The target was a DUF6879 domain-containing protein from Streptosporangiaceae, possibly just one domain of it: MRGESLDIAGMDEWIEAHFTRTAFRLEVLPQYTVPSDADNVADYLSGRAGPTWAQGGPWFDHLAAERASGKRRYRVRIVAEPTPYIRYECEWGYVYTTAAGEEVYVLDPGEAVIPAHPLVDHDWWLLDDRHVLDMTYDSAGQFVGARPLEESEAGPYIACRDAVLAAARPFAEYWRDHPELRRAATAGDP

The starting design was an 89-residue minibinder: MRLPDLDELDAALSEEQREEILEEQFEFVEEFFRVRGNGDGGDDDLEALVEKYDFADAEDLKEKYRETFMIAAEFYVEGLADPAFRRRR

Predicted structure:
Amino acid sequence: MRGESLDIAGMDEWIEAHFTRTAFRLEVLPQYTVPSDADNVADYLSGRAGPTWAQGGPWFDHLAAERASGKRRYRVRIVAEPTPYIRYECEWGYVYTTAAGEEVYVLDPGEAVIPAHPLVDHDWWLLDDRHVLDMTYDSAGQFVGARPLEESEAGPYIACRDAVLAAARPFAEYWRDHPELRRAATAGDP
Amino acid sequence: MRLPDLDELDAALSEEQREEILEEQFEFVEEFFRVRGNGDGGDDDLEALVEKYDFADAEDLKEKYRETFMIAAEFYVEGLADPAFRRRR
């Protein structure tokens, strides 16, 4: 029996209720349109200094508290194309969220084969290895809704998580091997 | 003990002096992380850090943490990718 599709507030409440030990996210889109990030993305792309504490620090604090309490938050980020949004995510996001305790793994098809699993085609959460939240975005990368699945449906998601995680590499290694993605490397060109 | 100011990481310091300052700062960040995870005892543990590092109050400590964390994150990602920071010891 499938649950009703949740809006952002419903999704946040559902994740809070079902995330007690681990939270895995698969992210596959080349960009996301997130209203709360819009100003930060604009600042990044325009070359402004940052990030400042106001631009991400409360989230970094939240992540640090999660890690200190024994929770594990981790993700595989598929990077089919290093779009400006993905560069922002890496340089103003993952640099700091990994320092705070989030585990970020990158799967770039230019250097590794994306597993031939059918579930690599969209975003989802797997919480505590049993609770799946299946996510829908529109063609502009805006969140449309999230649907909780029955626990009996989790098996394929667990298998997909294991496959993509085995193919991915830690963000710090990826970021080191791709200095050309950093804003300073592109901003210095005449 | 008093944490050195991060602006003491200038070119006038030897590399060894800079490394010692950074190690102290990163140890402080890790201690703050542990206090945040303690739940019920967090305020008392935070006050102990205020006393240990000779801060004026908890807000002064949190401001130092915020500054130190942003710097540490940048060093962690470069240090983990290239341990040159550790090799200079």

The site was a largely helical surface, with a hydrophobic stretch formed by target W53, F60, V95, Y96, A99 and A100. Target D61 and A64 lay toward one end, and F171, A172, W175 and R182 toward the other. The binder laid helix 3 across it, centered on F69, M70, A73 and V77, while helix 1 contributed F33 and R36.

All structures and binding effects described here came from computation, not experiment. Each mutant was made from, and compared with, the best design so far, called the template. Mutated positions always belong to the binder, and the residues they touch to the target.

The first mutant combined E74R and V77A in helix 3. E74 had hydrogen-bonded to target Y96 and rested against it, while V77 had contacted V95, F171, A172 and W175. Predicted affinity was essentially unchanged, and the template stayed. R74 only grazed V95 and Y96, A77 kept just V95, and binder E78 lost its salt bridge to R182. Binder Y65 gained a hydrogen bond to D61, which may have offset these losses.

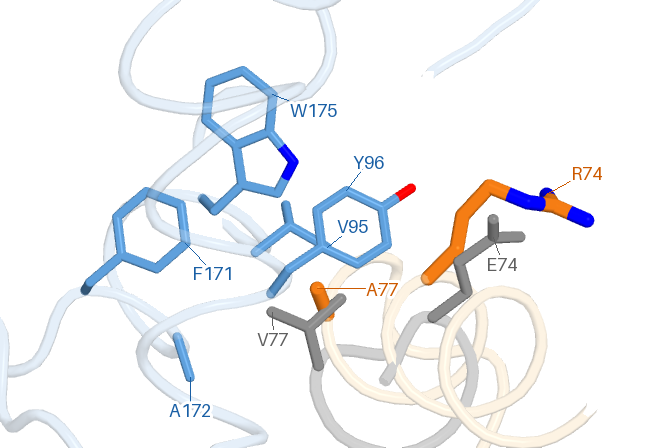
V77A and E74R near target V95, Y96, F171, A172 and W175, with old side chains gray, new ones orange and target residues blue. Throughout, dashed lines are the polar contacts of just the one model drawn; the text counts only contacts that most of the models share.

F33L and E74Y altered the helix 1 phenylalanine lying on target A64 and the glutamate bonded to Y96. The pair was computed to be unfavorable. L33 still reached A64, but Y74 found no stable partner. The smaller side chain at 33 or the lost contact at 74 could have been responsible.

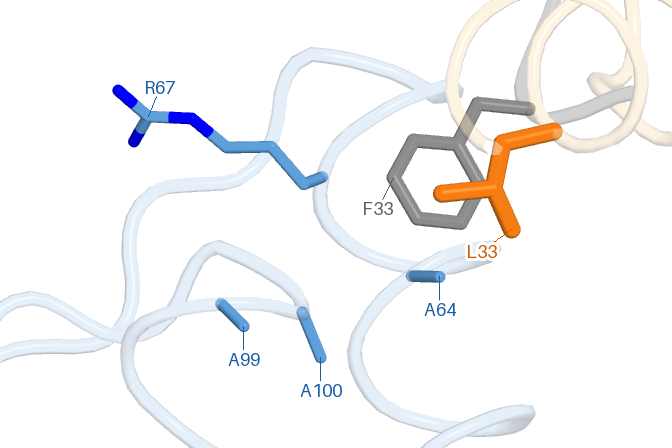
F33L with target A64, R67, A99 and A100.

F69W and A73Q enlarged two central residues of helix 3. F69 had nestled among target F60, Y96, A99 and A100, and A73 against V95 and Y96. Predicted affinity was far lower, and the binder could not be placed reliably. A bulkier ring and a long polar side chain probably overfilled this close-fitting, nonpolar region.

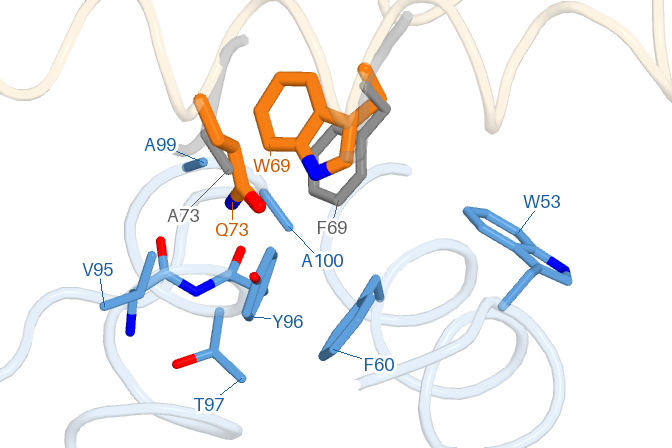
F69W and A73Q, laid onto the template's pose, near target F60, V95, Y96, A99 and A100.

In the next mutant, R66M replaced an arginine resting on target W53, and E74W replaced the partner of Y96. Together they were predicted to diminish binding. M66 spread over P51, T52, W53 and F60, but binder M70 lost W53, and W74 made no lasting contact. The two methionines may have competed for the same surface.

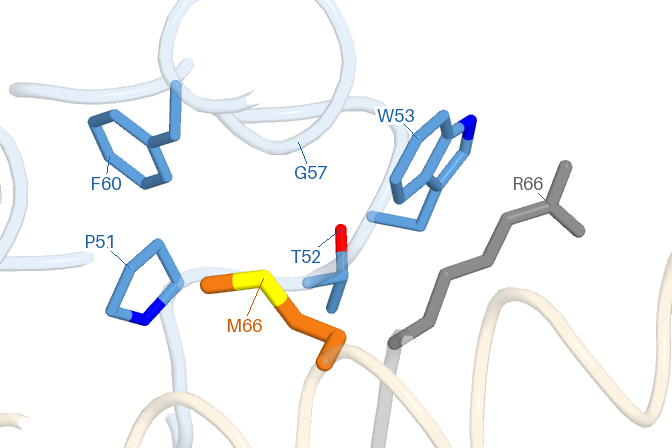
R66M with target P51, T52, W53 and F60.

M70V shortened a side chain that had spanned target P51, W53, F60 and Y96, and E74L removed the carboxylate next to Y96. The computed effect was strongly unfavorable, with no dependable binding mode. Valine is short, branches at the beta carbon and suits helices poorly, so it may have been a bad fit at 70, though it was not tested alone.

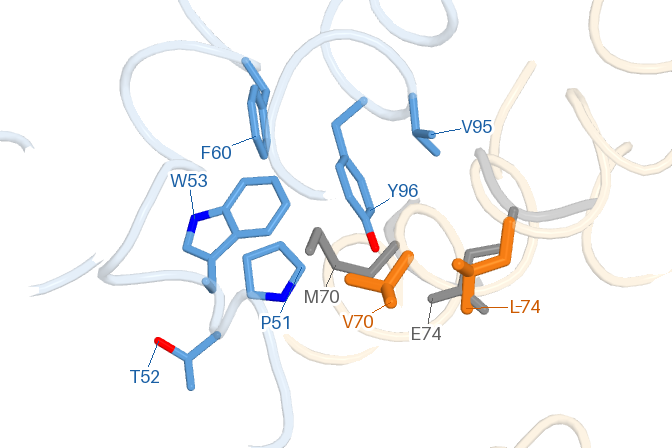
M70V and E74L near target P51, W53, F60 and Y96.

R36F came with E67R and A81E. R36 had lain against target D61, forming a salt bridge with it and a hydrogen bond to its backbone; the other two residues had no regular partners. Predicted affinity was lower. Neither F36 nor R67 engaged the target, E81 only brushed R176, and binder V77 lost W175. The D61 interactions had apparently been given up for nothing in return.

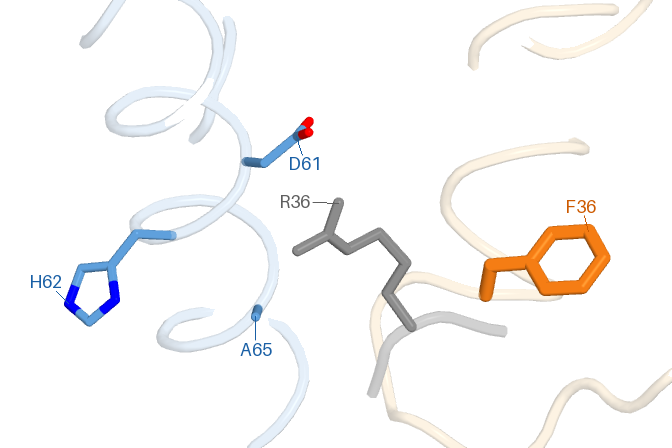
R36F with target D61, H62 and A65.

Another mutant joined R36F and A81E to Y65I, again changing the arginine on target D61, along with a helix 3 tyrosine that had skimmed W53 and D61. This set was predicted to diminish binding sharply, and its position on the target was uncertain. The comparison with the previous mutant pointed to Y65I, although E67R also differed. Changing both 36 and 65 may have left D61 without any partner.

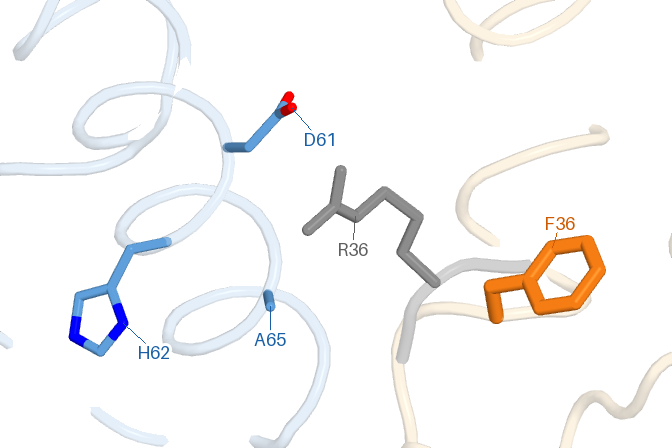
R36F, laid onto the template's pose, near target D61, H62 and A65.

R66L and A73V put branched hydrophobic residues where arginine had touched target W53 and alanine had faced V95 and Y96. Predicted affinity fell steeply, and no trustworthy complex emerged. Even valine may have been too large at 73, though the leucine could have contributed.

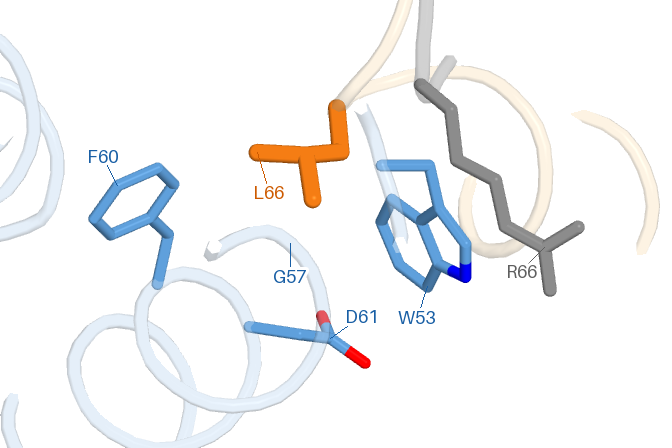
R66L with target W53, G57, F60 and D61.

R36L exchanged the salt-bridging partner of target D61 for leucine, while A58L changed a helix 3 position away from the interface. Predicted affinity was higher, and this mutant became the template. L36 lay against D61 and A65, and L58 stayed clear of the target. The binder shifted: F33 gained A100, M70 gained T52, and Y65 hydrogen-bonded to D61, while E74 lost its bond to Y96 and V77 lost W175. The salt bridge was thus dispensable, perhaps because leucine fitted where phenylalanine had not and Y65 supplied the polar partner. An indirect effect of L58 remained possible.

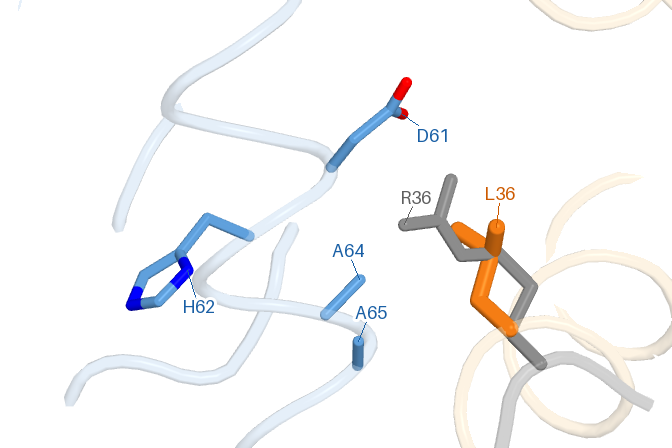
R36L with target D61, A64 and A65.

On this template, G37F, A73Y and Y76D were tried together. G37 had been just within reach of target A65, A68 and S69, A73 had touched Y96, and Y76 had covered A99. The trio was computed to be very unfavorable and gave no reliable placement. Large rings had replaced tiny residues and a charge had replaced a nonpolar contact, any of which could have disrupted the fit.

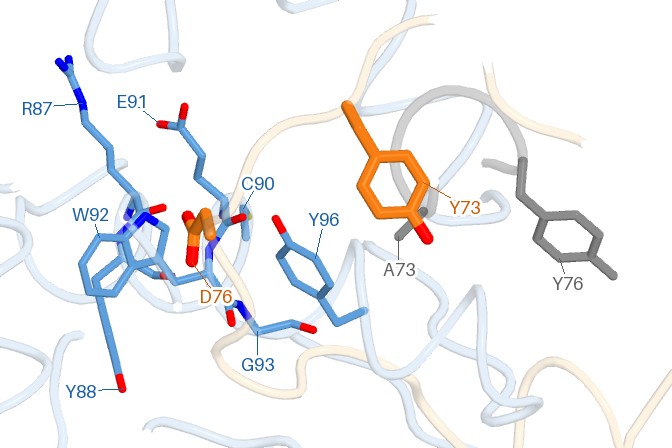
A73Y and Y76D, laid onto the template's pose, near target E91, W92, G93 and Y96.

F26N, M70F and E74Y changed a helix 1 contact with target A99, the methionine spanning P51, T52, W53, F60 and Y96, and a glutamate now only grazing V95. Binding was predicted to be much weaker. N26 and Y74 lacked stable contacts, and F70 held only W53 and Y96. The binder moved, with V77 regaining W175 but leaving T98 and A172. Losing the nonpolar contact at 26 and wedging a rigid ring into 70 were both plausible causes.

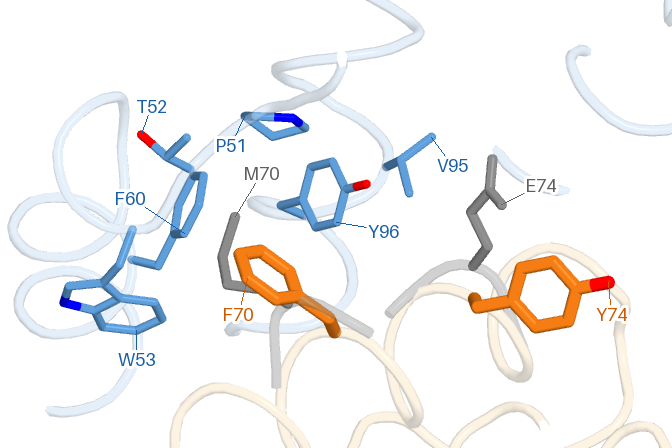
M70F and E74Y near target W53, F60, V95 and Y96.

F26Y and R66Y placed tyrosines at the positions touching target A99 and W53, respectively. Here predicted affinity was far lower. Y66 looked well engaged, lying on T52, W53 and G57 and hydrogen-bonding to the backbone of P51 and T52. In the shifted complex, however, Y26 lost A99, and binder M70 lost T52, W53 and F60. The new contacts seemed to come at the expense of existing ones, and neither change at 26 had preserved its contact.

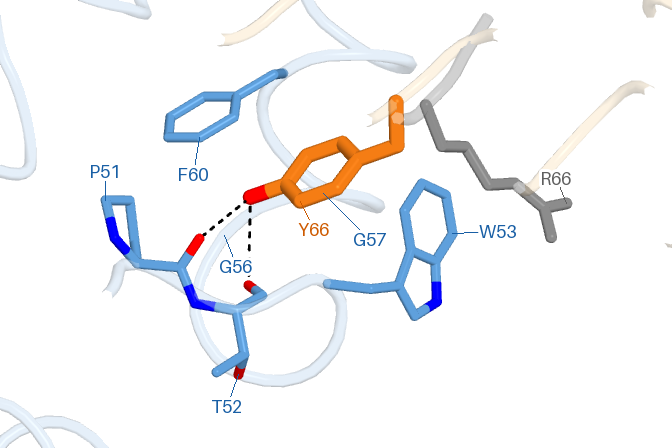
R66Y with target P51, T52, W53 and G57.

The next mutant carried F69Y, M70F and A81F. F69 and M70 had together covered the hydrophobic stretch around target F60 and Y96, and A81, in the loop after helix 3, had touched A172, E173 and R176. The combination was predicted to diminish binding greatly, leaving the docking ambiguous. Added bulk at all three positions may have kept the helix from seating.

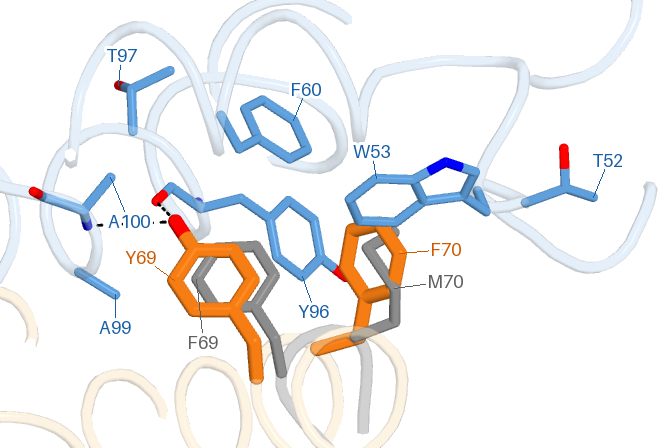
F69Y and M70F near target W53, F60, Y96, A99 and A100.

F32Y, R66F and M70L changed a noncontacting helix 1 residue, the arginine on target W53, and the methionine reaching from P51 to Y96. They were predicted to boost binding, and the mutant became the template. F66 covered T52, W53, G57 and F60, while L70 touched only Y96 and Y32 remained off the target. As the binder settled, A73 regained V95, E74 its bond to Y96, and V77 its contact with W175, though V77 left T98 and A81 left A172 and E173. Positions 66 and 70 appeared to share the work, the shorter leucine making room for the ring. That would fit the earlier difficulties of M66 and Y66 beside M70, but no mutant separated these three mutations.

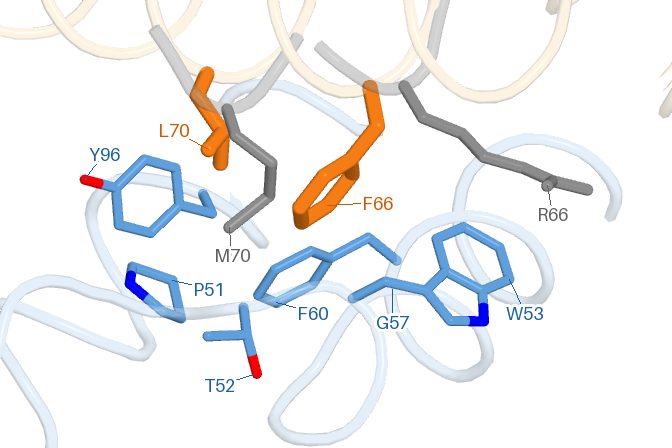
M70L and R66F with target T52, W53, G57, F60 and Y96.

F69Y was then paired with Y76I. F69 had still occupied the pocket of target F60, Y96, A99 and A100, with Y76 on A99. The pair was computed to be strongly unfavorable. Y69 kept most of its packing and hydrogen-bonded to the backbone of Y96 and A100, but I76 scarcely reached A99 and R176. Binder A73 lost V95, and binder F85 lost A99. The new bonds may not have repaid burying a hydroxyl, or the missing ring at 76 may have mattered more.

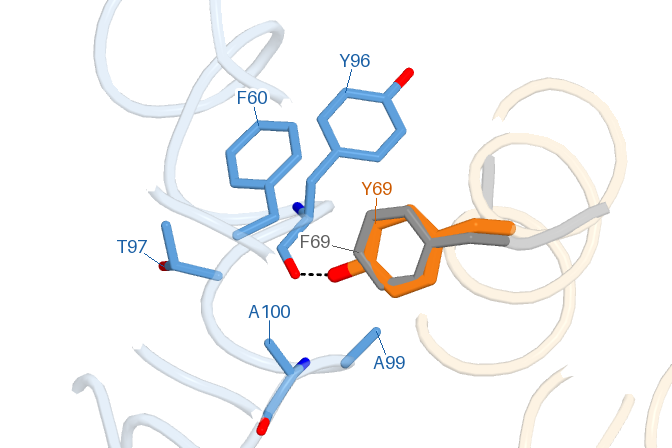
F69Y with target F60, Y96, A99 and A100.

Y65F, F69I and R86N removed the hydroxyl bonded to target D61, the ring in the central pocket, and a loop arginine that had brushed T98. Predicted affinity dropped a long way, and the model gave no credible arrangement. The first two were the likelier causes, since each changed a well-defined contact.

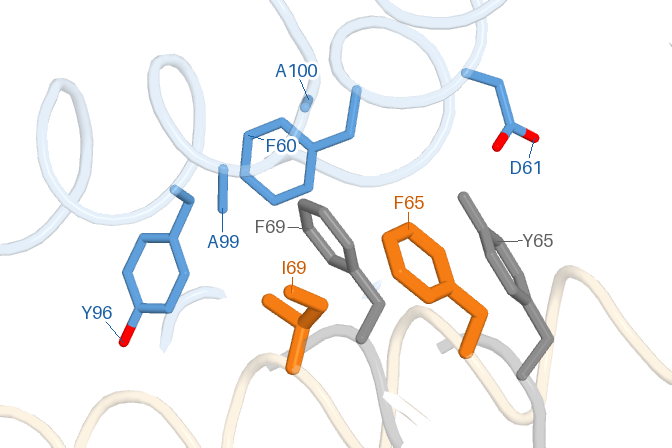
F69I and Y65F near target F60, D61, Y96, A99 and A100.

F66V and A73L shrank the side chain covering target T52, W53, G57 and F60 and enlarged the one facing V95 and Y96. A large loss of binding was predicted, again without a settled orientation. Valine probably left the W53 surface uncovered, and the outcome matched every other enlargement at 73, suggesting little room there.

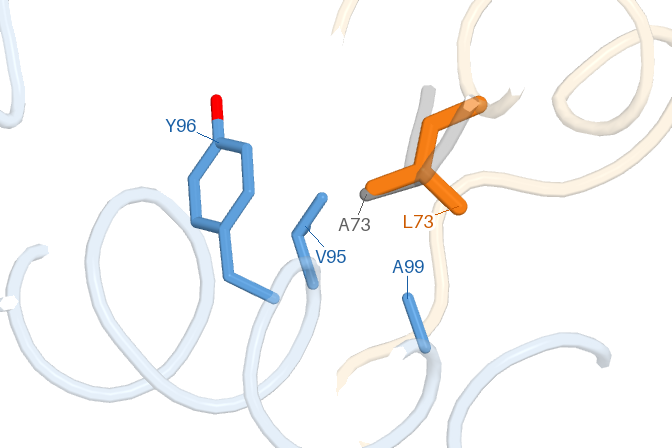
A73L, laid onto the template's pose, near target V95, Y96 and A99.

Q17E, E74R and E78L changed a helix 1 residue off the interface, the glutamate bonded to target Y96, and the glutamate salt-bridged to R182. Predicted affinity was lower. E17 stayed away from the target and R74 kept a hydrogen bond to Y96, but L78 only skirted R176 and R182. Binder F66 lost F60, and binder F85 lost R67 and A100. The missing salt bridge may have contributed, although the first mutant had lost it without a net cost.

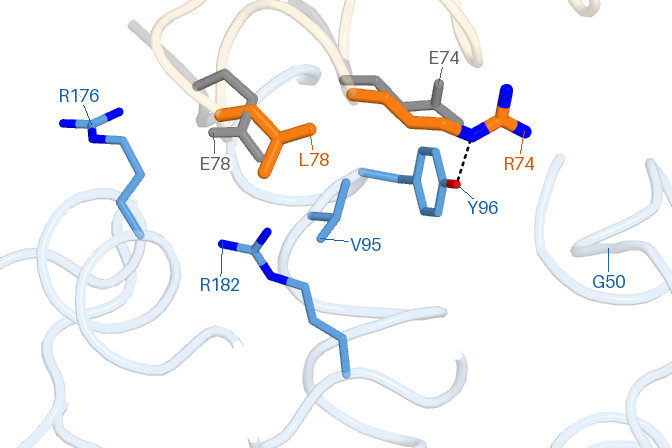
E74R and E78L near target Y96, R176 and R182.

The best design therefore carried R36L and A58L, followed by F32Y, R66F and M70L. Its predicted affinity was far higher than that of the start, and its interface was modelled with confidence.

Its sequence was: MRLPDLDELDAALSEEQREEILEEQFEFVEEYFRVLGNGDGGDDDLEALVEKYDFADLEDLKEKYFETFLIAAEFYVEGLADPAFRRRR

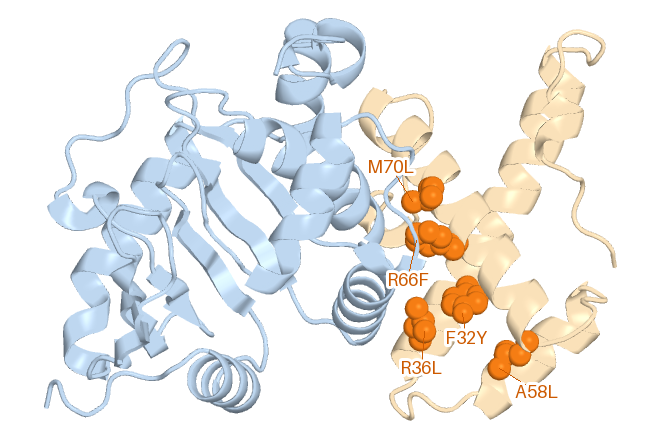
The final complex, with the target pale blue, the binder pale orange and the side chains that differ from the start as orange spheres.

Overall, the predictions favored a snug hydrophobic face on helix 3: phenylalanine at binder 69 among target F60, Y96, A99 and A100, phenylalanine at 66 over W53 paired with leucine at 70 on Y96, and alanine at 73 against V95 and Y96. Around it, binder F33 and L36 covered target A64 and A65, Y76 and F85 lay on A99, and V77 reached F171, A172 and W175. Polar contacts ran from binder Y65 to D61, E74 to Y96 and E78 to R182, the last two appearing negotiable.

The predictions disfavored mutants that enlarged 73, replaced F26, Y65, F69 or Y76, put valine or phenylalanine at 70, or put a ring at 36 or 74. Since mutations always came in groups, these were patterns rather than isolated effects. They favored neighboring side chains that fitted together over extra bulk or additional hydrogen bonds.